# Fitting a Helical Minibinder to a BrnT Family Toxin

How do you cover a patch of greasy side chains when charged and polar groups lie right beside it? Burying carbon usually pays, but a polar group that loses its water needs a new partner. That is the problem posed by our target, a bacterial BrnT family toxin.

The target sequence: MFEWDSKKADSNEAKHGVSFEEASRAFFDPGGLDGEDLAHSLKEERRYRLAQSVAGNLLVIVYTIRSRGHEKTIRLISARPANHKEKTRYQDAED

Our starting minibinder, 85 residues long: MKRFSEFLSPNATREDLREYMVQLVRYMEKRSPEEMIPKLDEFIREVREALEKAPEPQKAMIEKIIEILEFARSLYLDKLKEANQ

Here is the predicted structure of the unmutated complex.
Amino acid sequence: MFEWDSKKADSNEAKHGVSFEEASRAFFDPGGLDGEDLAHSLKEERRYRLAQSVAGNLLVIVYTIRSRGHEKTIRLISARPANHKEKTRYQDAED
Amino acid sequence: MKRFSEFLSPNATREDLREYMVQLVRYMEKRSPEEMIPKLDEFIREVREALEKAPEPQKAMIEKIIEILEFARSLYLDKLKEANQ
Repeated sequence: MFEWDSKKADSNEAKHGVSFEEASRAFFDPGGLDGEDLAHSLKEERRYRLAQSVAGNLLVIVYTIRSRGHEKTIRLISARPANHKEKTRYQDAED
Repeated sequence: MKRFSEFLSPNATREDLREYMVQLVRYMEKRSPEEMIPKLDEFIREVREALEKAPEPQKAMIEKIIEILEFARSLYLDKLKEANQ
């Protein structure tokens, strides 16, 4: 269901301090915000998620959705801590 | 694991409902698909019942929780299919 390239996960954690395991947990945040859905069928599209992990860290996650027949897989591309503007956007959406 | 009704009050916030989902993720980490699929069916029933009774302002958040529970269930079904290969 979640997948990622292990080398990219290692470099992302070295650079940003965020494991893809932690990032995958942010998909369970009911307050999470997803970026623009630019769906073109047959194409991988980049999407953004602004959401809290289980640990409470607010993350920006770049991912794609891959379809294999009727199954969908979330492919993680990058994850990083949210910046100040992104934290404000998340807080305003709670309002 | 606490029942969904313990997190829902007339004034429940998004953070209260997030805490239910945090509890869910931690509960799931130690359990097999065979254990979790029937448990998730039970949780989905509980949350759907709460949705029927919920004040209108809370319904959207509760619907998101149902979507996430169904997503979690599908993850376990995929694991079960792979294990039966």

Every structure and outcome here is a model's prediction, and none comes from an experiment.

At the outset, the binder's helices 1 and 3 face the toxin. Binder Met21, Val25, Met28 and Ile68 gather around target Phe28 and Pro30, while binder Phe71 and Leu75 reach toward the target's first strand. Each design edits the parent sequence, meaning the best one so far.

## Around the target's Phe28 and Pro30

We begin with Arg18→Glu in helix 1, and computed binding goes down sharply. The arginine lies against target Gln52 and hydrogen-bonds to the backbone of Ser53. With glutamate, the binder cannot be placed reliably. A shorter, negative side chain that cannot donate that bond is probably a poor substitute, and the parent sequence stays.

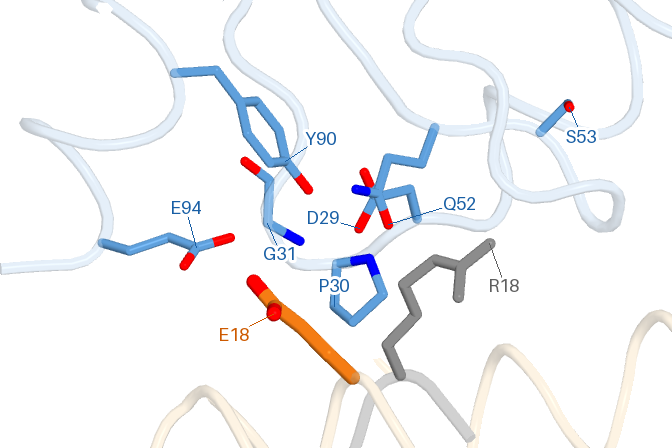
Arg18→Glu, with the old side chain in gray, the new one in orange, and target residues including Gln52 and Ser53 in blue. In every panel, a dashed line is a polar contact in that particular model; a bond that most other predictions lack is treated as absent in the text.

Now take Met21→Leu, Glu35→Lys and Ile68→Gln, one edit in each helix. The set is computed to be strongly unfavorable, and no dependable complex emerges. In the parent sequence, Met21 and Ile68 both cover target Pro30, Ile68 also meets target Phe28, and Glu35 has no lasting contact. A polar amide against those two rings is a reasonable suspect, but we cannot separate the edits.

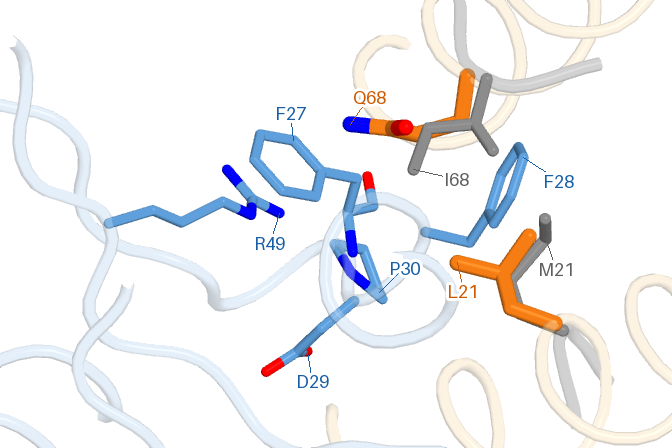
Ile68→Gln and Met21→Leu beside target Phe27, Phe28, Asp29 and Pro30.

With Arg14→Ala, Met28→Ile and Ala72→Gly, computed binding goes down. In helix 1, Ala14 still touches target Glu94 but lacks arginine's hydrogen bond to the Gly31 backbone. Ile28 gives up methionine's contact with target Phe28, and binder Val25 loses target Arg25. In helix 3, glycine grazes target Phe28 as alanine does, though it may loosen the helix. Several small losses could be adding up.

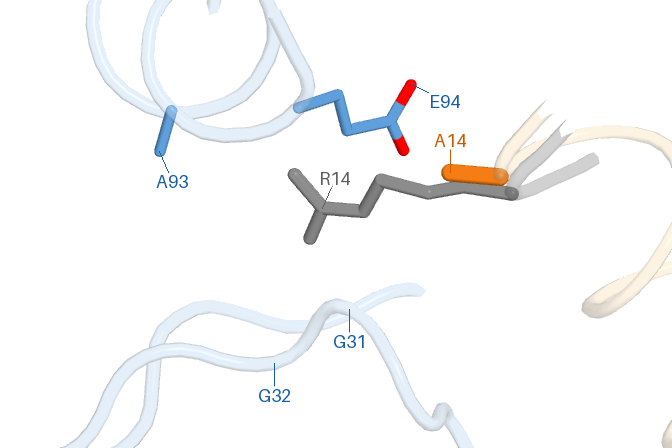
Arg14→Ala with target Gly31, Gly32, Ala93 and Glu94.

Leu17→Phe, alone in helix 1, is computed to be favorable. Leucine has no steady contact with the toxin, and the new ring only brushes target Pro30, but binder Met21, a turn away, now also reaches target Phe28. The larger side chain may therefore work indirectly, by settling its neighbor against the patch. Phe17 enters the parent sequence.

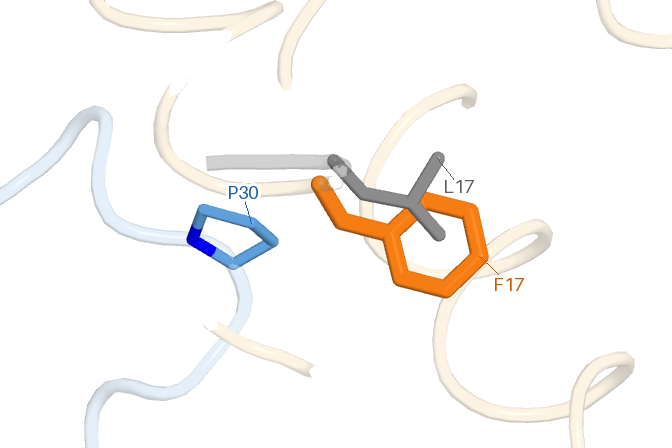
Leu17→Phe near target Pro30.

Combine Arg18→Met, Ile68→Val and Ala72→Gln, and computed binding drops steeply, leaving no trustworthy arrangement to inspect. Methionine cannot make arginine's hydrogen bond to the target backbone. Valine offers less carbon to target Phe28 and Pro30, and glutamine puts a polar group where alanine rests on that same phenylalanine. Any of these could matter.

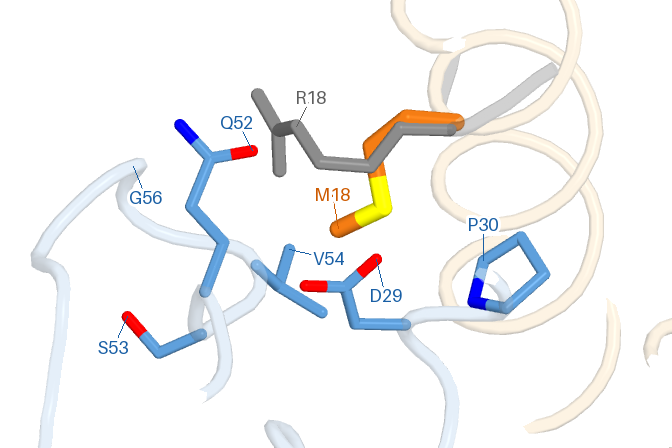
Arg18→Met among target residues including Gln52, Ser53 and Val54.

## Between the central patch and the target's strands

Phe17→Leu, Lys64→Leu and Leu75→Met together are computed to be highly unfavorable. Position 17 skims target Pro30 either way, while Leu64 makes less contact with it than lysine does. Met75 keeps target Met1 and Phe2 and adds Phe28. Elsewhere, binder Arg14 loses its salt bridge to target Glu94, and binder Met61 leaves the proline. Undoing Phe17 probably contributes, and a local gain in contact does not rescue the design.

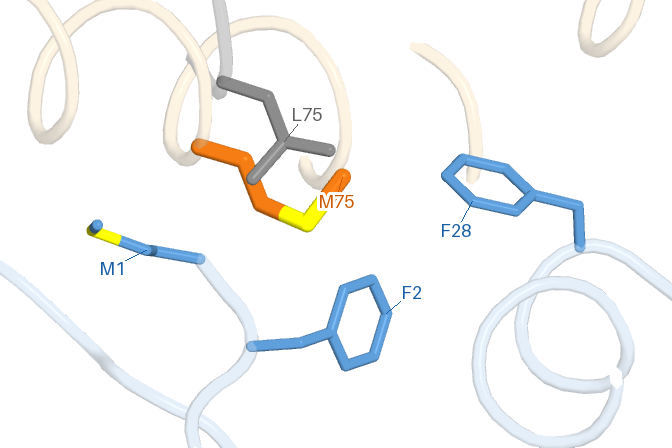
Leu75→Met with target Met1, Phe2 and Phe28.

Along helix 3, Phe71→Leu, Ala72→Leu and Asp78→Leu send computed binding down. Binder Phe71 spans target Phe2, Phe28 and Ile74, whereas leucine holds none of them steadily. Leu72 keeps alanine's contact with target Phe28, although binder Met28 loses its own. Leu78 replaces a like-charge encounter with target Glu71 by simple packing. Losing the aromatic ring plausibly outweighs that relief.

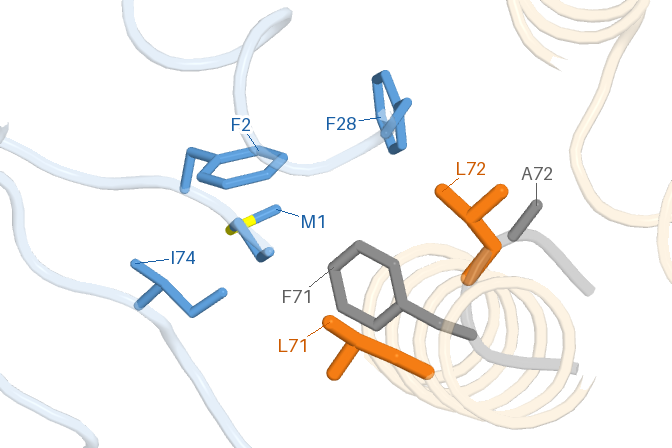
Phe71→Leu and Ala72→Leu with target Met1, Phe2, Phe28 and Ile74.

For Val22→Ala, Lys64→Gln and Ile65→Tyr, the result is a large fall in computed binding. In the parent sequence, Val22 meets target Val54, and Lys64 and Ile65 lie against target Pro30. The edited binder has no well-defined position. Alanine may leave a gap, or tyrosine may crowd the proline, but both are guesses.

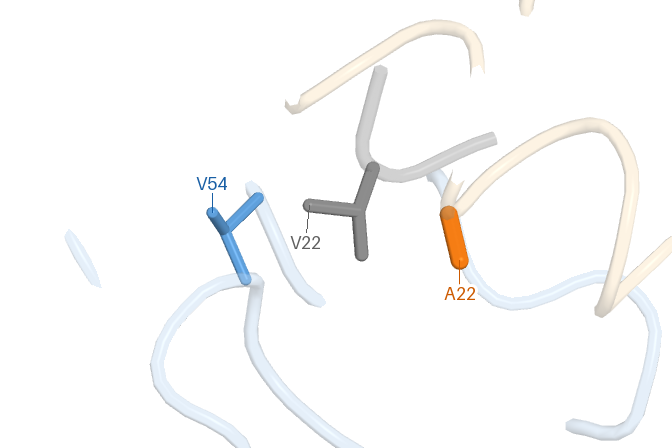
Val22→Ala beside target Val54.

The design with Leu8→Tyr, Leu75→Met and Asp78→Gln is computed to be favorable. Position 8, in a loop, has no steady target contact before or after, and Met75 covers target Met1 and Phe2 as leucine does. Gln78 lies against target Met1 and Glu71, where aspartate brings two negative charges together. Binder Arg18 also gains a hydrogen bond to target Gln52. Relief of repulsion is an attractive explanation, though it is not isolated. All three edits carry forward.

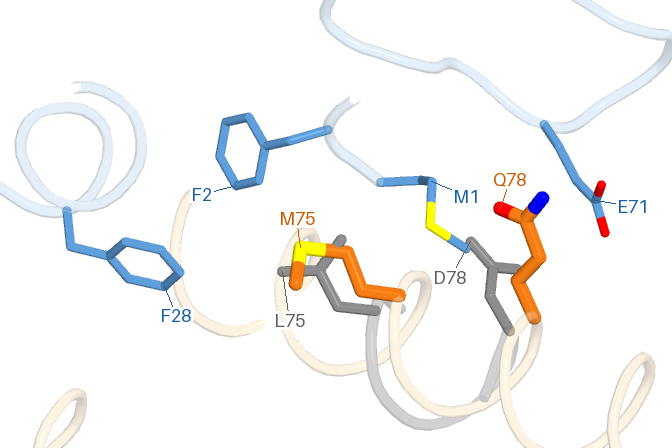
Leu75→Met and Asp78→Gln with target Met1, Phe2, Phe28 and Glu71.

Glu19→Arg, Met21→Gly and Leu77→Glu leave computed binding essentially unchanged. Positions 19 and 77 make no regular target contact. Gly21 merely grazes target Phe28, where methionine covers both it and Pro30. Other contacts shift: binder Arg14 bonds to the target's Gly31 backbone, and binder Phe71 and Glu82 gain packing, while the bond to target Gln52 and binder Met75's contact with target Met1 disappear. Perhaps gains and losses cancel. We keep the parent sequence.

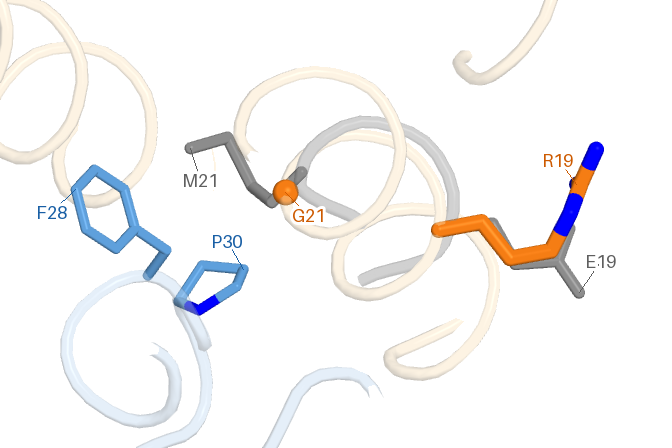
Met21→Gly and Glu19→Arg with target Phe28 and Pro30.

On its own, Met75→Tyr is computed to be unfavorable. Methionine touches target Met1 and Phe2, but tyrosine retains only Met1, and binder Arg18 loses its hydrogen bond to target Gln52. A flexible nonpolar chain seems to fit against this strand better than a rigid ring with a polar tip.

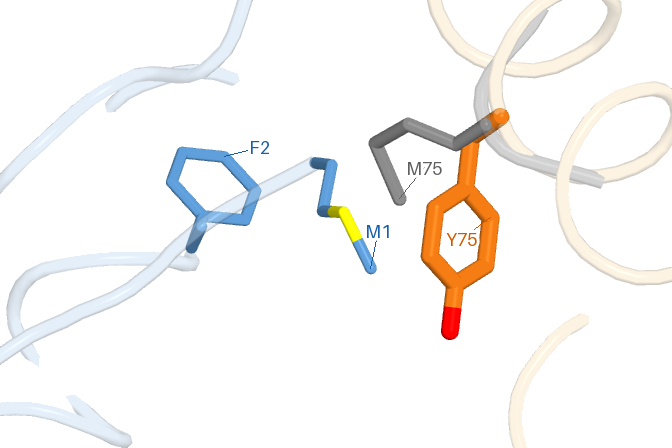
Met75→Tyr beside target Met1 and Phe2.

Computed binding goes far down with Met21→Ile, Met61→Ile and Gln78→Leu. Both isoleucines keep their target partners, Phe28 and Pro30 for the first and Pro30 for the second. Leu78 retains target Met1 but loses Glu71. Binder Val25 leaves target Arg25, while binder Phe71 and Lys79 gain contacts. These modest shifts do not explain so large a fall.

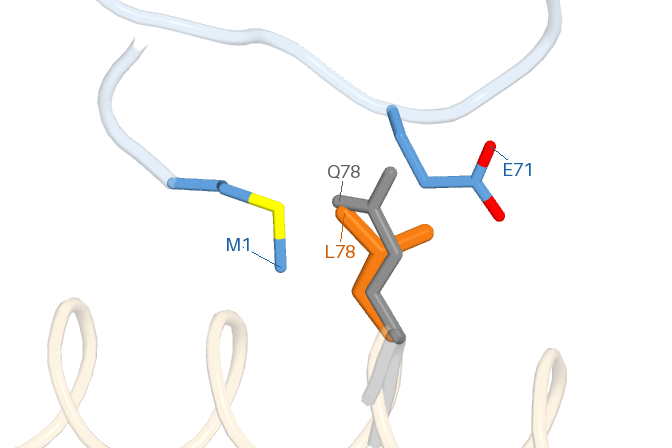
Gln78→Leu with target Met1 and Glu71.

## The polar rim and its nonpolar neighbors

With Glu29→Asp, Pro57→Ser and Tyr76→His, computed binding goes up. The shorter acid in helix 1 preserves the salt bridge to target Arg25. In helix 3, Ser57 drops proline's faint touch on target Asp95, and position 76 has no steady partner either way. Binder Met75 gains target Phe28, while binder Arg18 loses its bond to target Gln52. The contacts single out no cause, and all three edits join the parent sequence.

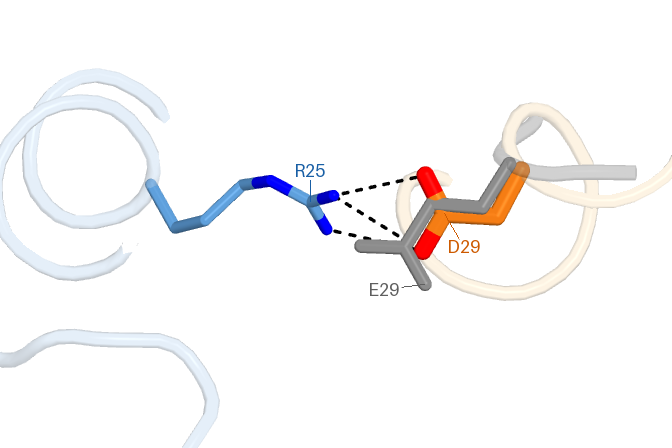
Glu29→Asp beside target Arg25.

Next, Arg18→Gln is computed to be unfavorable. Arginine lies along target Gln52 and hydrogen-bonds to the backbones of Ser53 and Val54. Glutamine rests on target Pro30 instead, and binder Gln78 loses target Glu71. Although an amide can donate hydrogen bonds, this spot appears to need arginine's reach, its charge, or both.

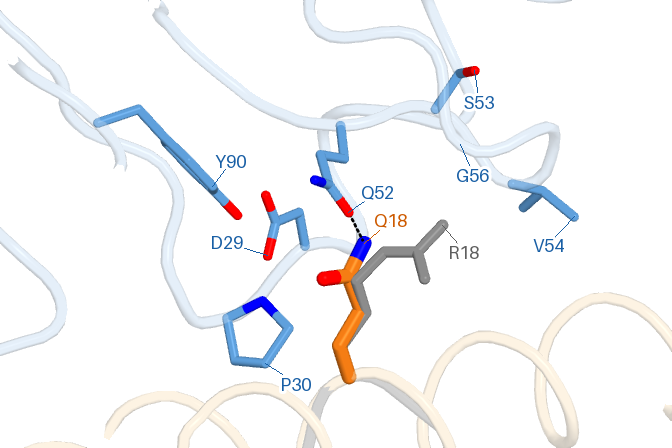
Arg18→Gln with target residues including Pro30, Gln52, Ser53 and Val54.

Met21→Tyr, Arg26→Tyr and Met75→Leu bring computed binding down a long way. Yet Tyr21 keeps target Phe28 and Pro30, adds Asp29 and Val54, and hydrogen-bonds to the backbones of Gln52 and Val54. Tyr26 presses on target Val54, which arginine only skims, and Leu75 trades target Phe2 for Met1. Binder Arg18 gains a bond to target Gln52, while binder Arg14 loses target Gly31. The contacts do not account for the drop, though fitting in bulky rings might carry a cost.

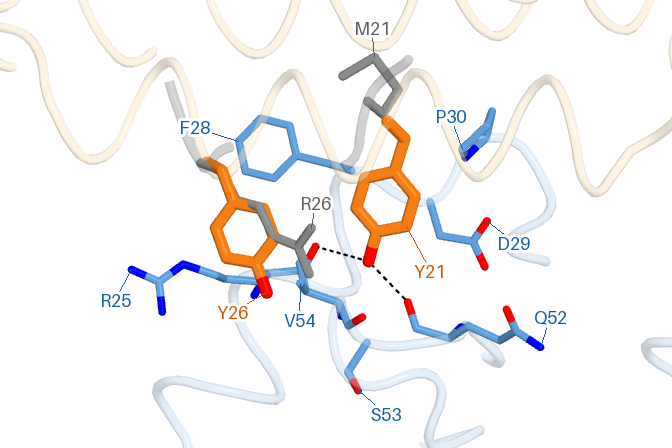
Met21→Tyr and Arg26→Tyr among target residues including Phe28, Pro30, Gln52 and Val54.

The combination of Phe17→Leu, Met75→Glu and Gln78→Asp is computed to be unfavorable. Leu17 still brushes target Pro30, and binder Met61 gains target Gly31. Glu75 touches target Met1 and bonds to its backbone, but abandons the Phe2 and Phe28 rings that methionine covers. Asp78 again puts a negative charge near target Glu71. Lost packing, renewed repulsion and the removal of Phe17 may all contribute.

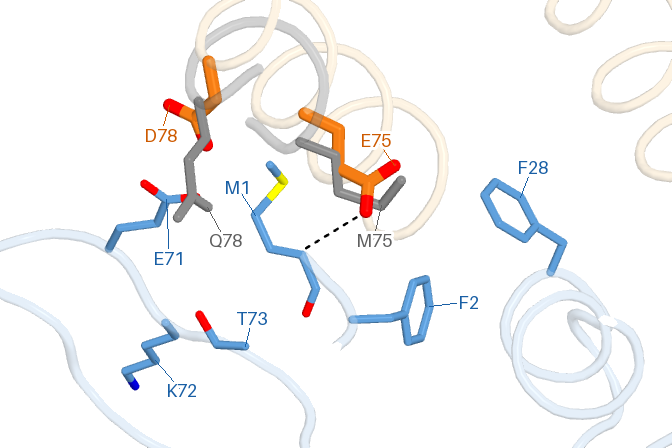
Met75→Glu and Gln78→Asp with target residues including Met1, Phe2, Phe28 and Glu71.

With Arg14→Lys, computed binding holds about level. Both side chains lie against target Gly31 and Tyr90 and hydrogen-bond to the Tyr90 backbone. Lysine loses the salt bridge to target Glu94 but adds a bond to the backbone of Ala93. Either long, positive side chain seems to serve, and the parent sequence keeps arginine.

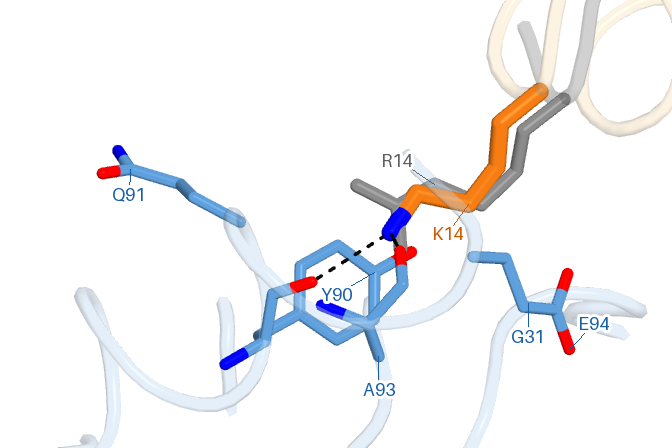
Arg14→Lys with target Gly31, Tyr90, Gln91, Ala93 and Glu94.

## The interface as a whole

The best design carries Leu8→Tyr, Leu17→Phe, Glu29→Asp, Pro57→Ser, Leu75→Met, Tyr76→His and Asp78→Gln. Its computed binding is far above that of the start, and its interface is predicted with confidence.

Its sequence: MKRFSEFYSPNATREDFREYMVQLVRYMDKRSPEEMIPKLDEFIREVREALEKAPESQKAMIEKIIEILEFARSMHLQKLKEANQ

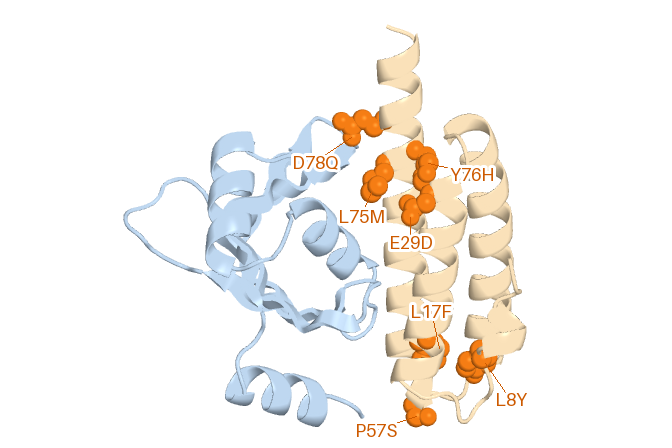
The final complex, with the target in pale blue, the binder in pale orange, and side chains that differ from the start as orange spheres.

So what does this target want? The predictions favor a nonpolar center, with binder Met21, Val25, Met28, Met61, Ile65 and Ile68 covering target Phe28 and Pro30, and binder Val22 on target Val54. Phenylalanine at binder position 17 helps despite scarcely touching the toxin. Against target Phe2, the favored pair is an aromatic ring at 71 and a flexible nonpolar chain at 75.

Around the rim, the predictions favor arginine at binder position 18 to reach the target backbone, arginine or lysine at 14, an acid at 29 facing target Arg25, and a neutral amide at 78 beside target Glu71. Single edits support the preferences at 14, 17, 18 and 75, while the others rest on contacts and grouped edits.

The predictions argue against replacing Arg18 or putting tyrosine at 75 and, less directly, against acids at 75 and 78 or a polar group at 68. Position 21 accepts glycine in one combination, while a design with contact-rich tyrosine there fares far worse, so avoid adding bulk merely to touch more of the target.